The surface this binder covers on dynein light chain roadblock, from Anthozoa, is a face of beta strands with a neighbouring helix and loops. The binder is a 63-residue miniprotein with two helices.

Target sequence: MASSVENILKRIQSHKGVIGSIVVNSEGTPIRSDLDNSTTLLYASNCHHLAKLARSTVRDIDPQNDLSILRVKSRKYEIIIAPYEEYMLIVVQSDLE

Starting binder: MKTKEEIEKEIEELYELAVEISKAIVEVIKNGEDEESKEELDELLDLFVSVMNEIRELEKQLQ

Predicted structure:
């Protein structure tokens, strides 16, 4: 009972900062998004391209390595990109930094 | 009080956890959305964000 308040506060705090989440396939096509269509396409296209370059960079520096998570911190928000198989999770957070 | 090495190890472990959570999120989405999977997705996203927040807090301790 007492821990349920902590769980509620933790959940609220986590959601307060999340602007949205997007999952894209190997072509950069969004297959799920909780953002409007134009914003989704903007993030999906740019993050797909950025992640491919980041993965290439990591592997070029050390071929035994691979990209796991890419964090892009800007003045207003942080974009978190987590590739998995042919998919990519994109989470955008604001006001937490 | 944690040492710098202990904090860095915790950050590494949290990144490994974040990766596993992201894999779970993708797997839920691949199976399609129904009421059960939507609640599971919300819980997984909360956990992912919480892990990333903890990483950020530990990073502050290294400064």
């Amino acid at each position: 009972m007492a821990s349920s308040v902590e769980n509620i506060l933790k959940r609220i705090q986590s959601h307060k900062g999340v602007i949205g989440s997007i999952v894209v396939n190997s072509e950069g096509t969004p297959i799920r998004s909780d953002l409007d269509n134009s914003t989704t396409l903007l993030y999906a296209s740019n993050c797909h391209h950025l992640a491919k370059l980041a993965r290439s960079t990591v592997r070029d520096i050390d071929p035994q390595n691979d990209l796991s998570i890419l964090r892009v911190k800007s003045r207003k928000y942080e974009i978190i990109i987590a590739p998995y198989e042919e998919y990519m999770l994109i989470v955008v957070q604001s006001d937490l930094e | 009080m944690k040492t710098k090495e202990e904090i860095e190890k915790e950050i590494e472990e949290l990144y490994e956890l974040a990766v596993e959570i992201s894999k779970a999120i993708v797997e839920v989405i691949k199976n399609g959305e129904d009421e059960e999977s939507k609640e599971e997705l919300d819980e997984l996203l909360d956990l992912f964000v919480s892990v990333m927040n903890e990483i950020r807090e530990l990073e502050k301790q290294l400064q």

All structures and binding changes here are computed predictions, none confirmed by measurement. Each step mutates the template, meaning the best binder so far.

## Step 1: Position 50

Q: Ser50, in the binder's second helix, has no steady target contact. What does Ser50Ala do?

A: The predicted effect is positive. Ala50 nestles against target Ile8, Arg11 and Ile12, a largely nonpolar patch that probably prefers a methyl to a hydroxyl. This becomes the template.

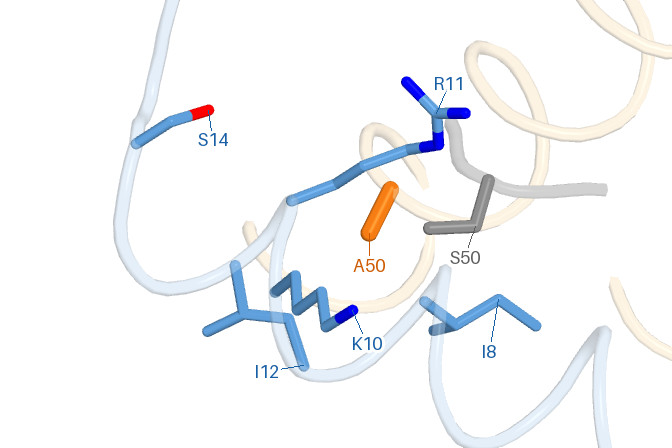
Ser50Ala beside Ile8, Arg11 and Ile12, with the old side chain gray, the new one orange and target residues blue. Dashes in these pictures mark polar contacts in a single prediction; the discussion ignores those that don't recur across predictions.

## Step 2: Positions 15 and 57

Q: First-helix Tyr15 lies against target Ile69 and Arg71, hydrogen-bonding to the latter; second-helix Glu57 touches target Arg11. What about Tyr15Glu with Glu57Ser?

A: The predicted effect is strongly negative. Neither replacement holds a steady contact. Losing the ring is a plausible cause, though either mutation could contribute.

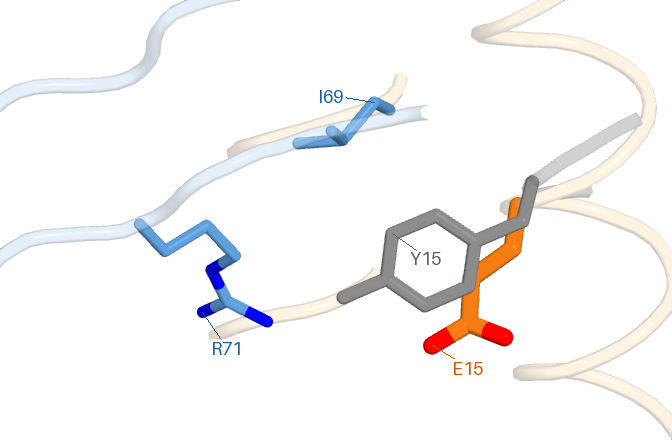
Tyr15Glu with target Ile69 and Arg71.

## Step 3: Positions 15 and 52

Q: Second-helix Met52 rests on target Arg71 and Ile80. What if Met52Ser accompanies Tyr15Phe, at the ring beside target Ile69 and Arg71?

A: The pair has a large negative predicted effect, and the binder shifts. Phe15 keeps the packing without the hydrogen bond, while Ser52 trades its packing for a hydrogen bond to target Gln93. Either loss may matter.

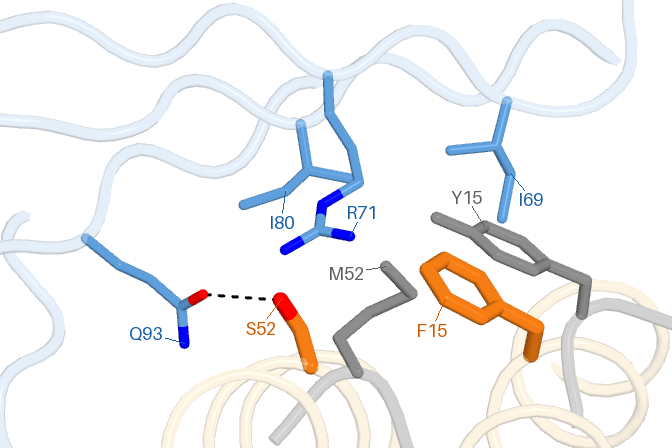
Tyr15Phe and Met52Ser with target Ile69, Arg71, Ile80 and Gln93.

## Step 4: Positions 15 and 23

Q: First-helix Lys23 leans on target Tyr84. How does Lys23Tyr fare with Tyr15Ile, which replaces the ring bonded to target Arg71?

A: The predicted effect is sharply negative. Tyr23 still meets target Tyr84, but Ile15 only grazes target Ile69. Every Tyr15 replacement loses the hydrogen bond, suggesting it matters, although none is tested alone.

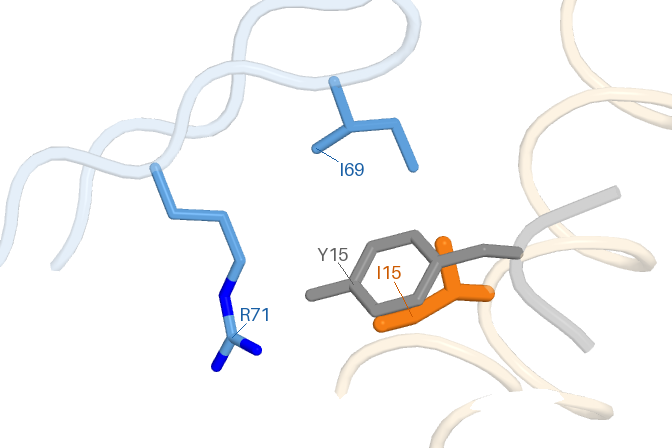
Tyr15Ile with target Ile69 and Arg71.

## Step 5: Position 56

Q: Second-helix Arg56 forms a salt bridge with target Glu78 and a hydrogen bond with target Gln93, but sits near the like-charged target Arg71. What does Arg56His bring?

A: A large negative effect is predicted. His56 hydrogen-bonds to target Asp95 instead. Shorter and mostly neutral, it probably sacrifices more attraction than it relieves repulsion.

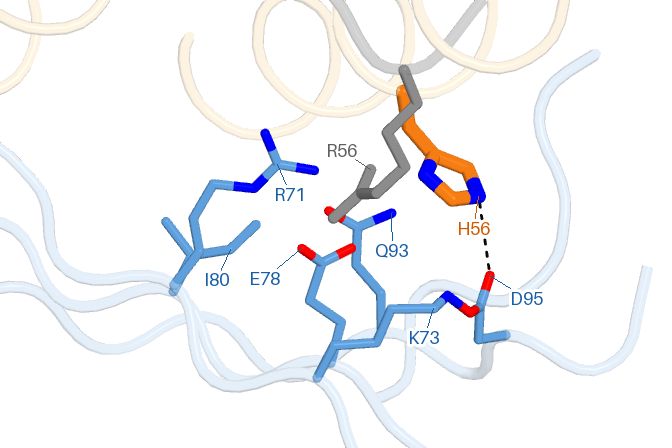
Arg56His with target Arg71, Glu78, Gln93 and Asp95.

## Step 6: Positions 23 and 48

Q: Second-helix Phe48 covers target Ile80, Leu89 and Val91, while Lys23 touches target Tyr84. What follows Lys23Leu with Phe48Val?

A: The predicted effect is strongly negative, and the binder cannot be placed reliably. Valine may be too small for this hydrophobic patch, but Leu23 could share the blame.

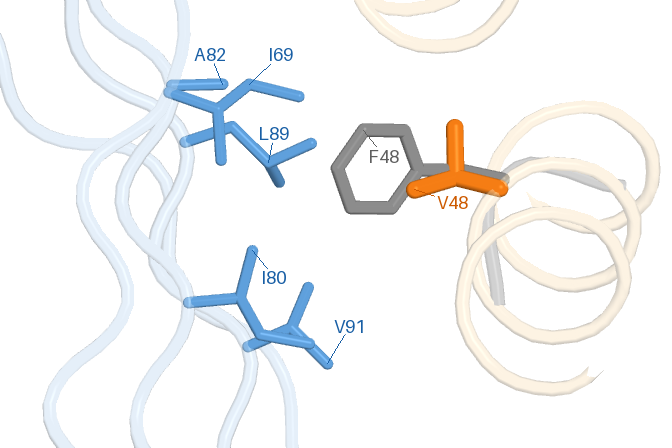
Phe48Val laid onto the earlier design's pose, with target Ile80, Leu89 and Val91.

## Step 7: Position 26

Q: First-helix Val26 sits against target Tyr84 and Tyr87. How does Val26Ile compare?

A: Its predicted effect is positive. Ile26 keeps both tyrosines and also reaches target Met88, so the extra carbon probably fills spare room. The template takes this mutation.

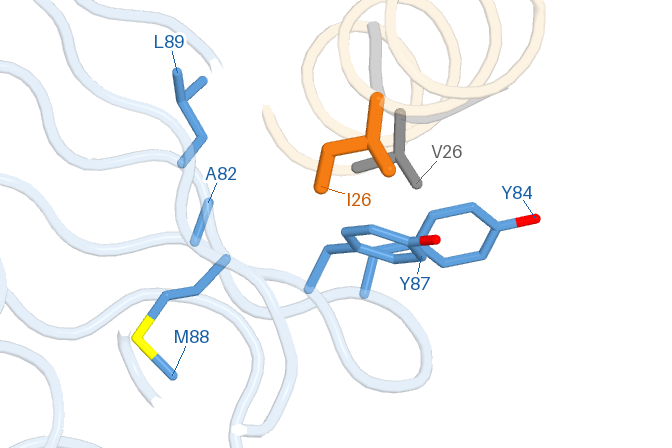
Val26Ile with target Tyr84, Tyr87 and Met88.

## Step 8: Position 30

Q: Lys30, late in the first helix, makes a salt bridge with target Glu85 and lies along target Tyr87. What happens with Lys30Tyr?

A: The predicted effect is negative and large. Tyr30 retains the contact with target Tyr87 but cannot form the salt bridge, which likely explains the drop.

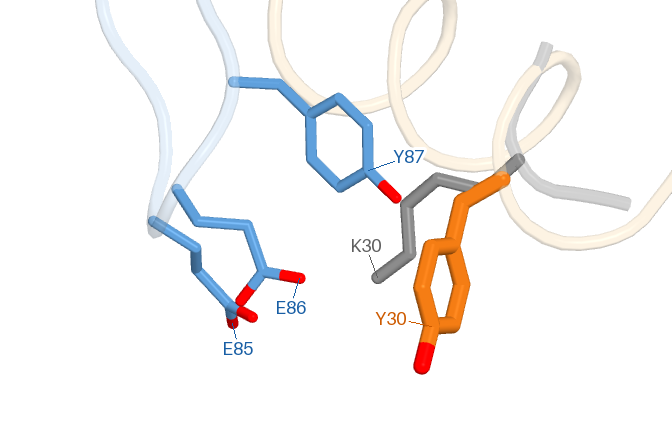
Lys30Tyr with target Glu85 and Tyr87.

## Step 9: Position 49

Q: Second-helix Val49 touches target Val18. What is the result of Val49Arg?

A: The effect is predicted to be strongly negative. Arg49 hydrogen-bonds to target Ser21 and meets target Val91 and Gln93, but binder Ile26 loses target Met88. A bulky, partly buried charge may disturb the fit.

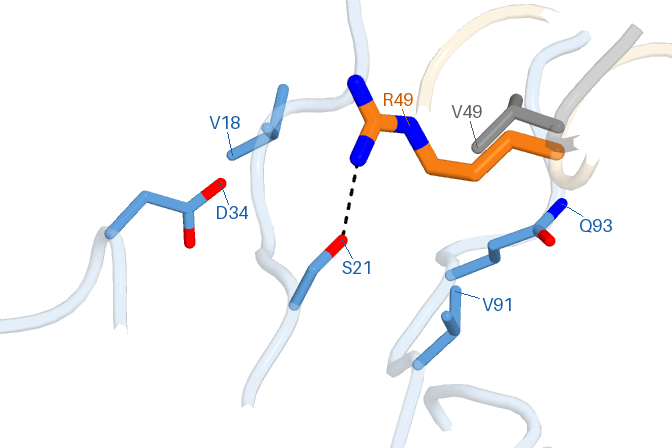
Val49Arg with target Val18, Ser21, Val91 and Gln93.

## Step 10: Positions 29 and 60

Q: First-helix Ile29 contacts target Val23, Ile31 and Arg32; second-helix Lys60 has no steady partner. What do Ile29Val and Lys60Arg do together?

A: Their predicted effect is positive, and both join the template. Val29 keeps the same neighbours and Arg60 finds none, so the contacts do not explain the gain.

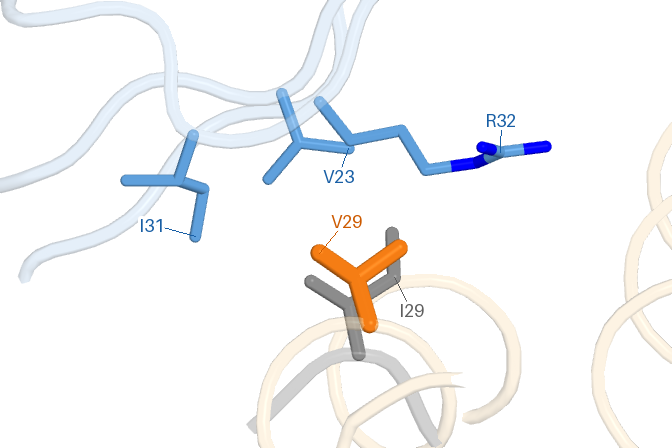
Ile29Val with target Val23, Ile31 and Arg32.

## Step 11: Positions 53 and 56

Q: Second-helix Asn53 touches target Arg11 and hydrogen-bonds to target Gln93; Arg56 engages target Glu78, Gln93 and Leu96. What about Asn53Asp with Arg56His?

A: Here the predicted effect is negative. Asp53 preserves its contacts, whereas His56 merely brushes target Arg71. As in step 5, the lost salt bridge is a likely cost.

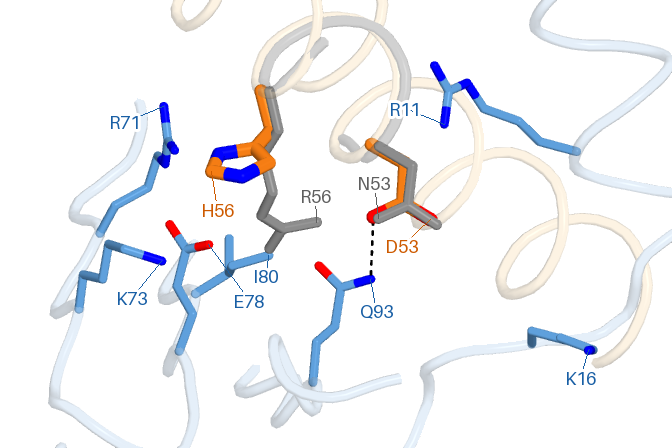
Asn53Asp and Arg56His with target Arg11, Arg71, Glu78 and Gln93.

## Step 12: Position 18

Q: First-helix Ala18 makes only light contact with target Ile69. What does Ala18Lys do?

A: It has a strongly negative predicted effect, leaving no dependable binding arrangement. A long, charged side chain may not fit so near this hydrophobic residue.

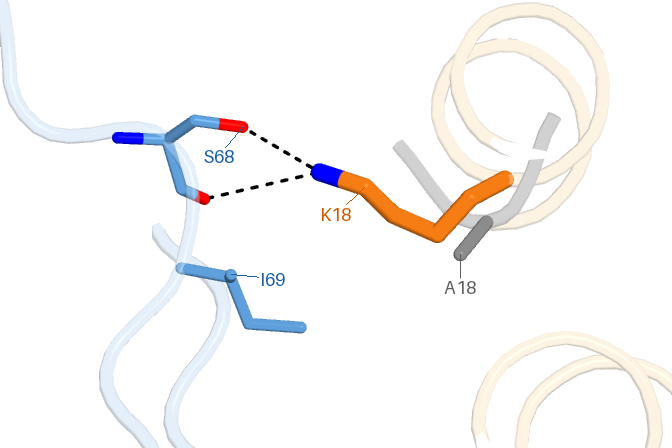
Ala18Lys with target Ser68 and Ile69.

## Step 13: Position 55

Q: Second-helix Ile55 skims target Arg71. How does Ile55Pro fare?

A: The predicted effect is heavily negative. Pro55 has no steady contact, and binder Ala50 and Asn53 lose target Arg11. Proline lacks the backbone amide hydrogen that a helix uses, so it probably distorts this one.

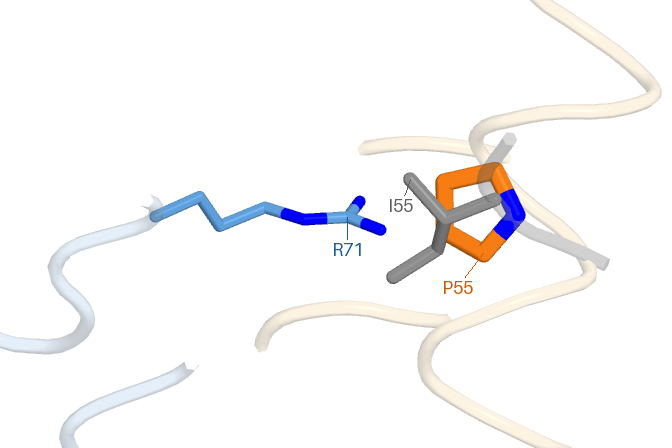
Ile55Pro with target Arg71.

## Step 14: Positions 48 and 57

Q: Phe48 spans target Ile80, Leu89 and Val91, while Glu57 now only grazes target Arg11. What comes of Phe48Ala with Glu57Gln?

A: A large negative effect is predicted. Ala48 loses the patch, and Gln57 just reaches target His15. Together with step 6, this suggests the ring matters, though neither step isolates it.

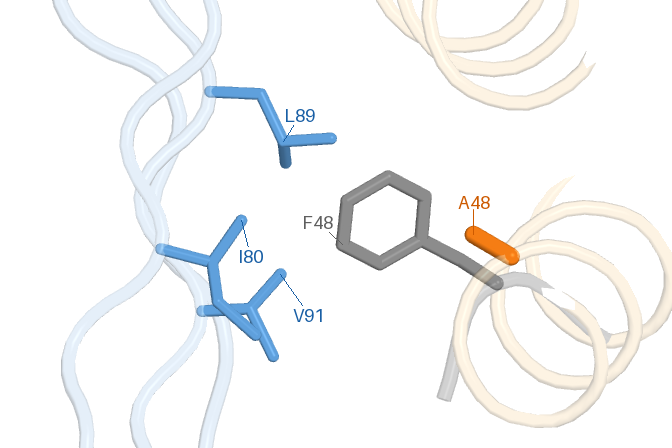
Phe48Ala with target Ile80, Leu89 and Val91.

## Step 15: Position 30

Q: Lys30 pairs with target Glu85 and rests on target Tyr87. What does Lys30Asn change?

A: The predicted effect is strongly negative. Like tyrosine, asparagine keeps target Tyr87 but loses the salt bridge. Both neutral replacements point to the charge as the useful feature.

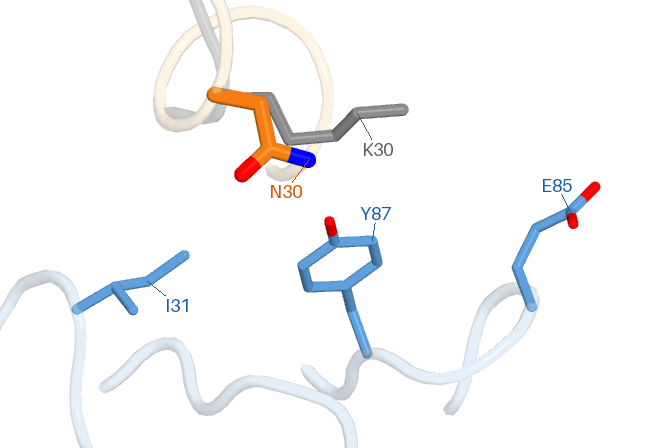
Lys30Asn with target Glu85 and Tyr87.

## Step 16: Position 52

Q: Met52 lies across target Arg71 and Ile80. What happens with Met52Tyr?

A: Its effect is predicted to be negative. Tyr52 keeps that packing and adds hydrogen bonds to target Arg71 and Glu78, but binder Arg56 loses its bond to target Gln93. Flexible methionine may fill this space better than a rigid ring or a small serine.

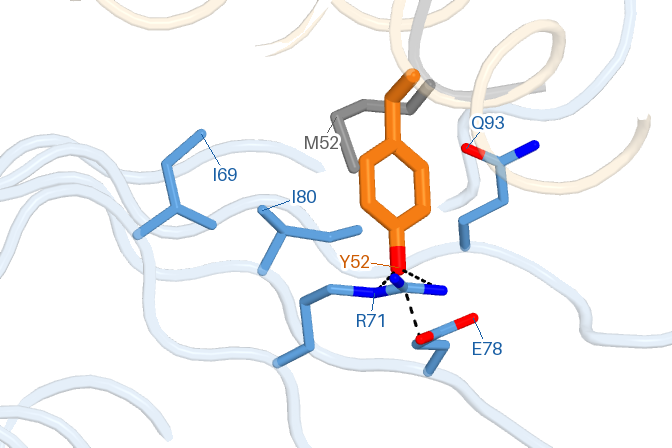
Met52Tyr with target Arg71, Glu78, Ile80 and Gln93.

## Step 17: Position 58

Q: Leu58, late in the second helix, brushes target Ser4. What does Leu58Val do?

A: The predicted effect is neutral, and the template stays. Val58 has no steady contact, but there was probably little to lose.

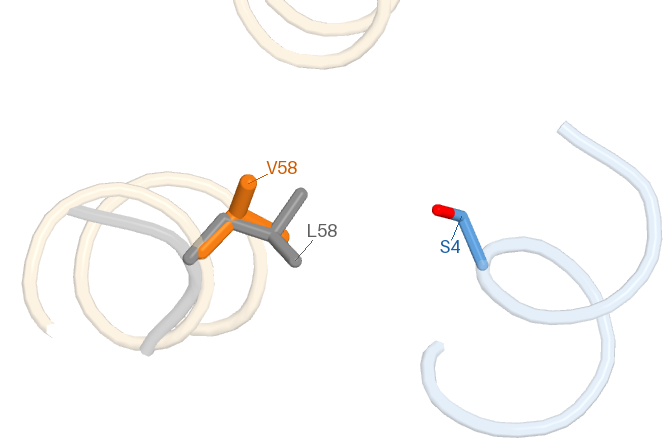
Leu58Val with target Ser4.

## Step 18: Position 41

Q: Second-helix Leu41 leans against target Arg32. How does Leu41Ile compare?

A: Essentially no effect is predicted, so Leu41 remains. Ile41 makes the same contact, and binder Asp42 gains a salt bridge to that arginine. Either isomer seems to fit.

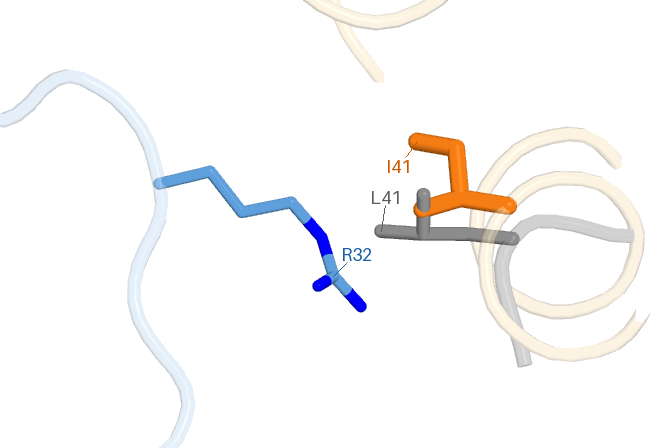
Leu41Ile with target Arg32.

## Step 19: Positions 29 and 50

Q: Val29 meets target Val23, Ile31 and Arg32; Ala50 meets target Arg11 and Ile12. What if Val29Ile and Ala50Ser restore the starting residues?

A: The predicted effect is negative. Ile29 keeps the same partners, while Ser50 only grazes target Ile12. That agrees with step 1, although position 29 may also contribute.

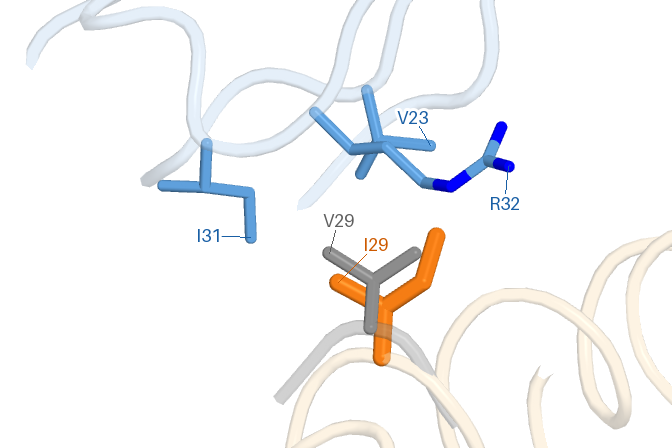
Val29Ile with target Val23, Ile31 and Arg32.

## The resulting design

The best design is the template from step 10, carrying Val26Ile, Ile29Val, Ser50Ala and Lys60Arg. It is predicted to be far better than the start, with a confidently modelled interface.

Final binder: MKTKEEIEKEIEELYELAVEISKAIIEVVKNGEDEESKEELDELLDLFVAVMNEIRELERQLQ

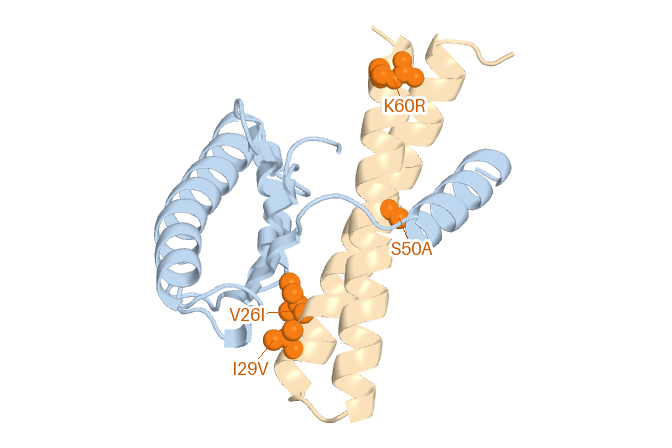
The final complex, with the target pale blue, the binder pale orange and side chains that differ from the start as orange spheres.

## What this target wants

The predictions favor close nonpolar fits: binder Ala50 against target Arg11 and Ile12, Ile26 against target Tyr84, Tyr87 and Met88, and Met52 over target Arg71 and Ile80. They also favor positive charges on binder Lys30 and Arg56, facing target Glu85 and Glu78.

Evidence from paired mutations supports keeping the binder's aromatic Phe48 over target Ile80, Leu89 and Val91, and its Tyr15 ring and hydroxyl beside target Ile69 and Arg71. Val29 and Arg60 help as a pair, while positions 41 and 58 tolerate the conservative swaps tried.

The predictions argue against long, charged side chains at binder positions 18 and 49, proline within the second helix, and giving up packing or salt bridges for new hydrogen bonds.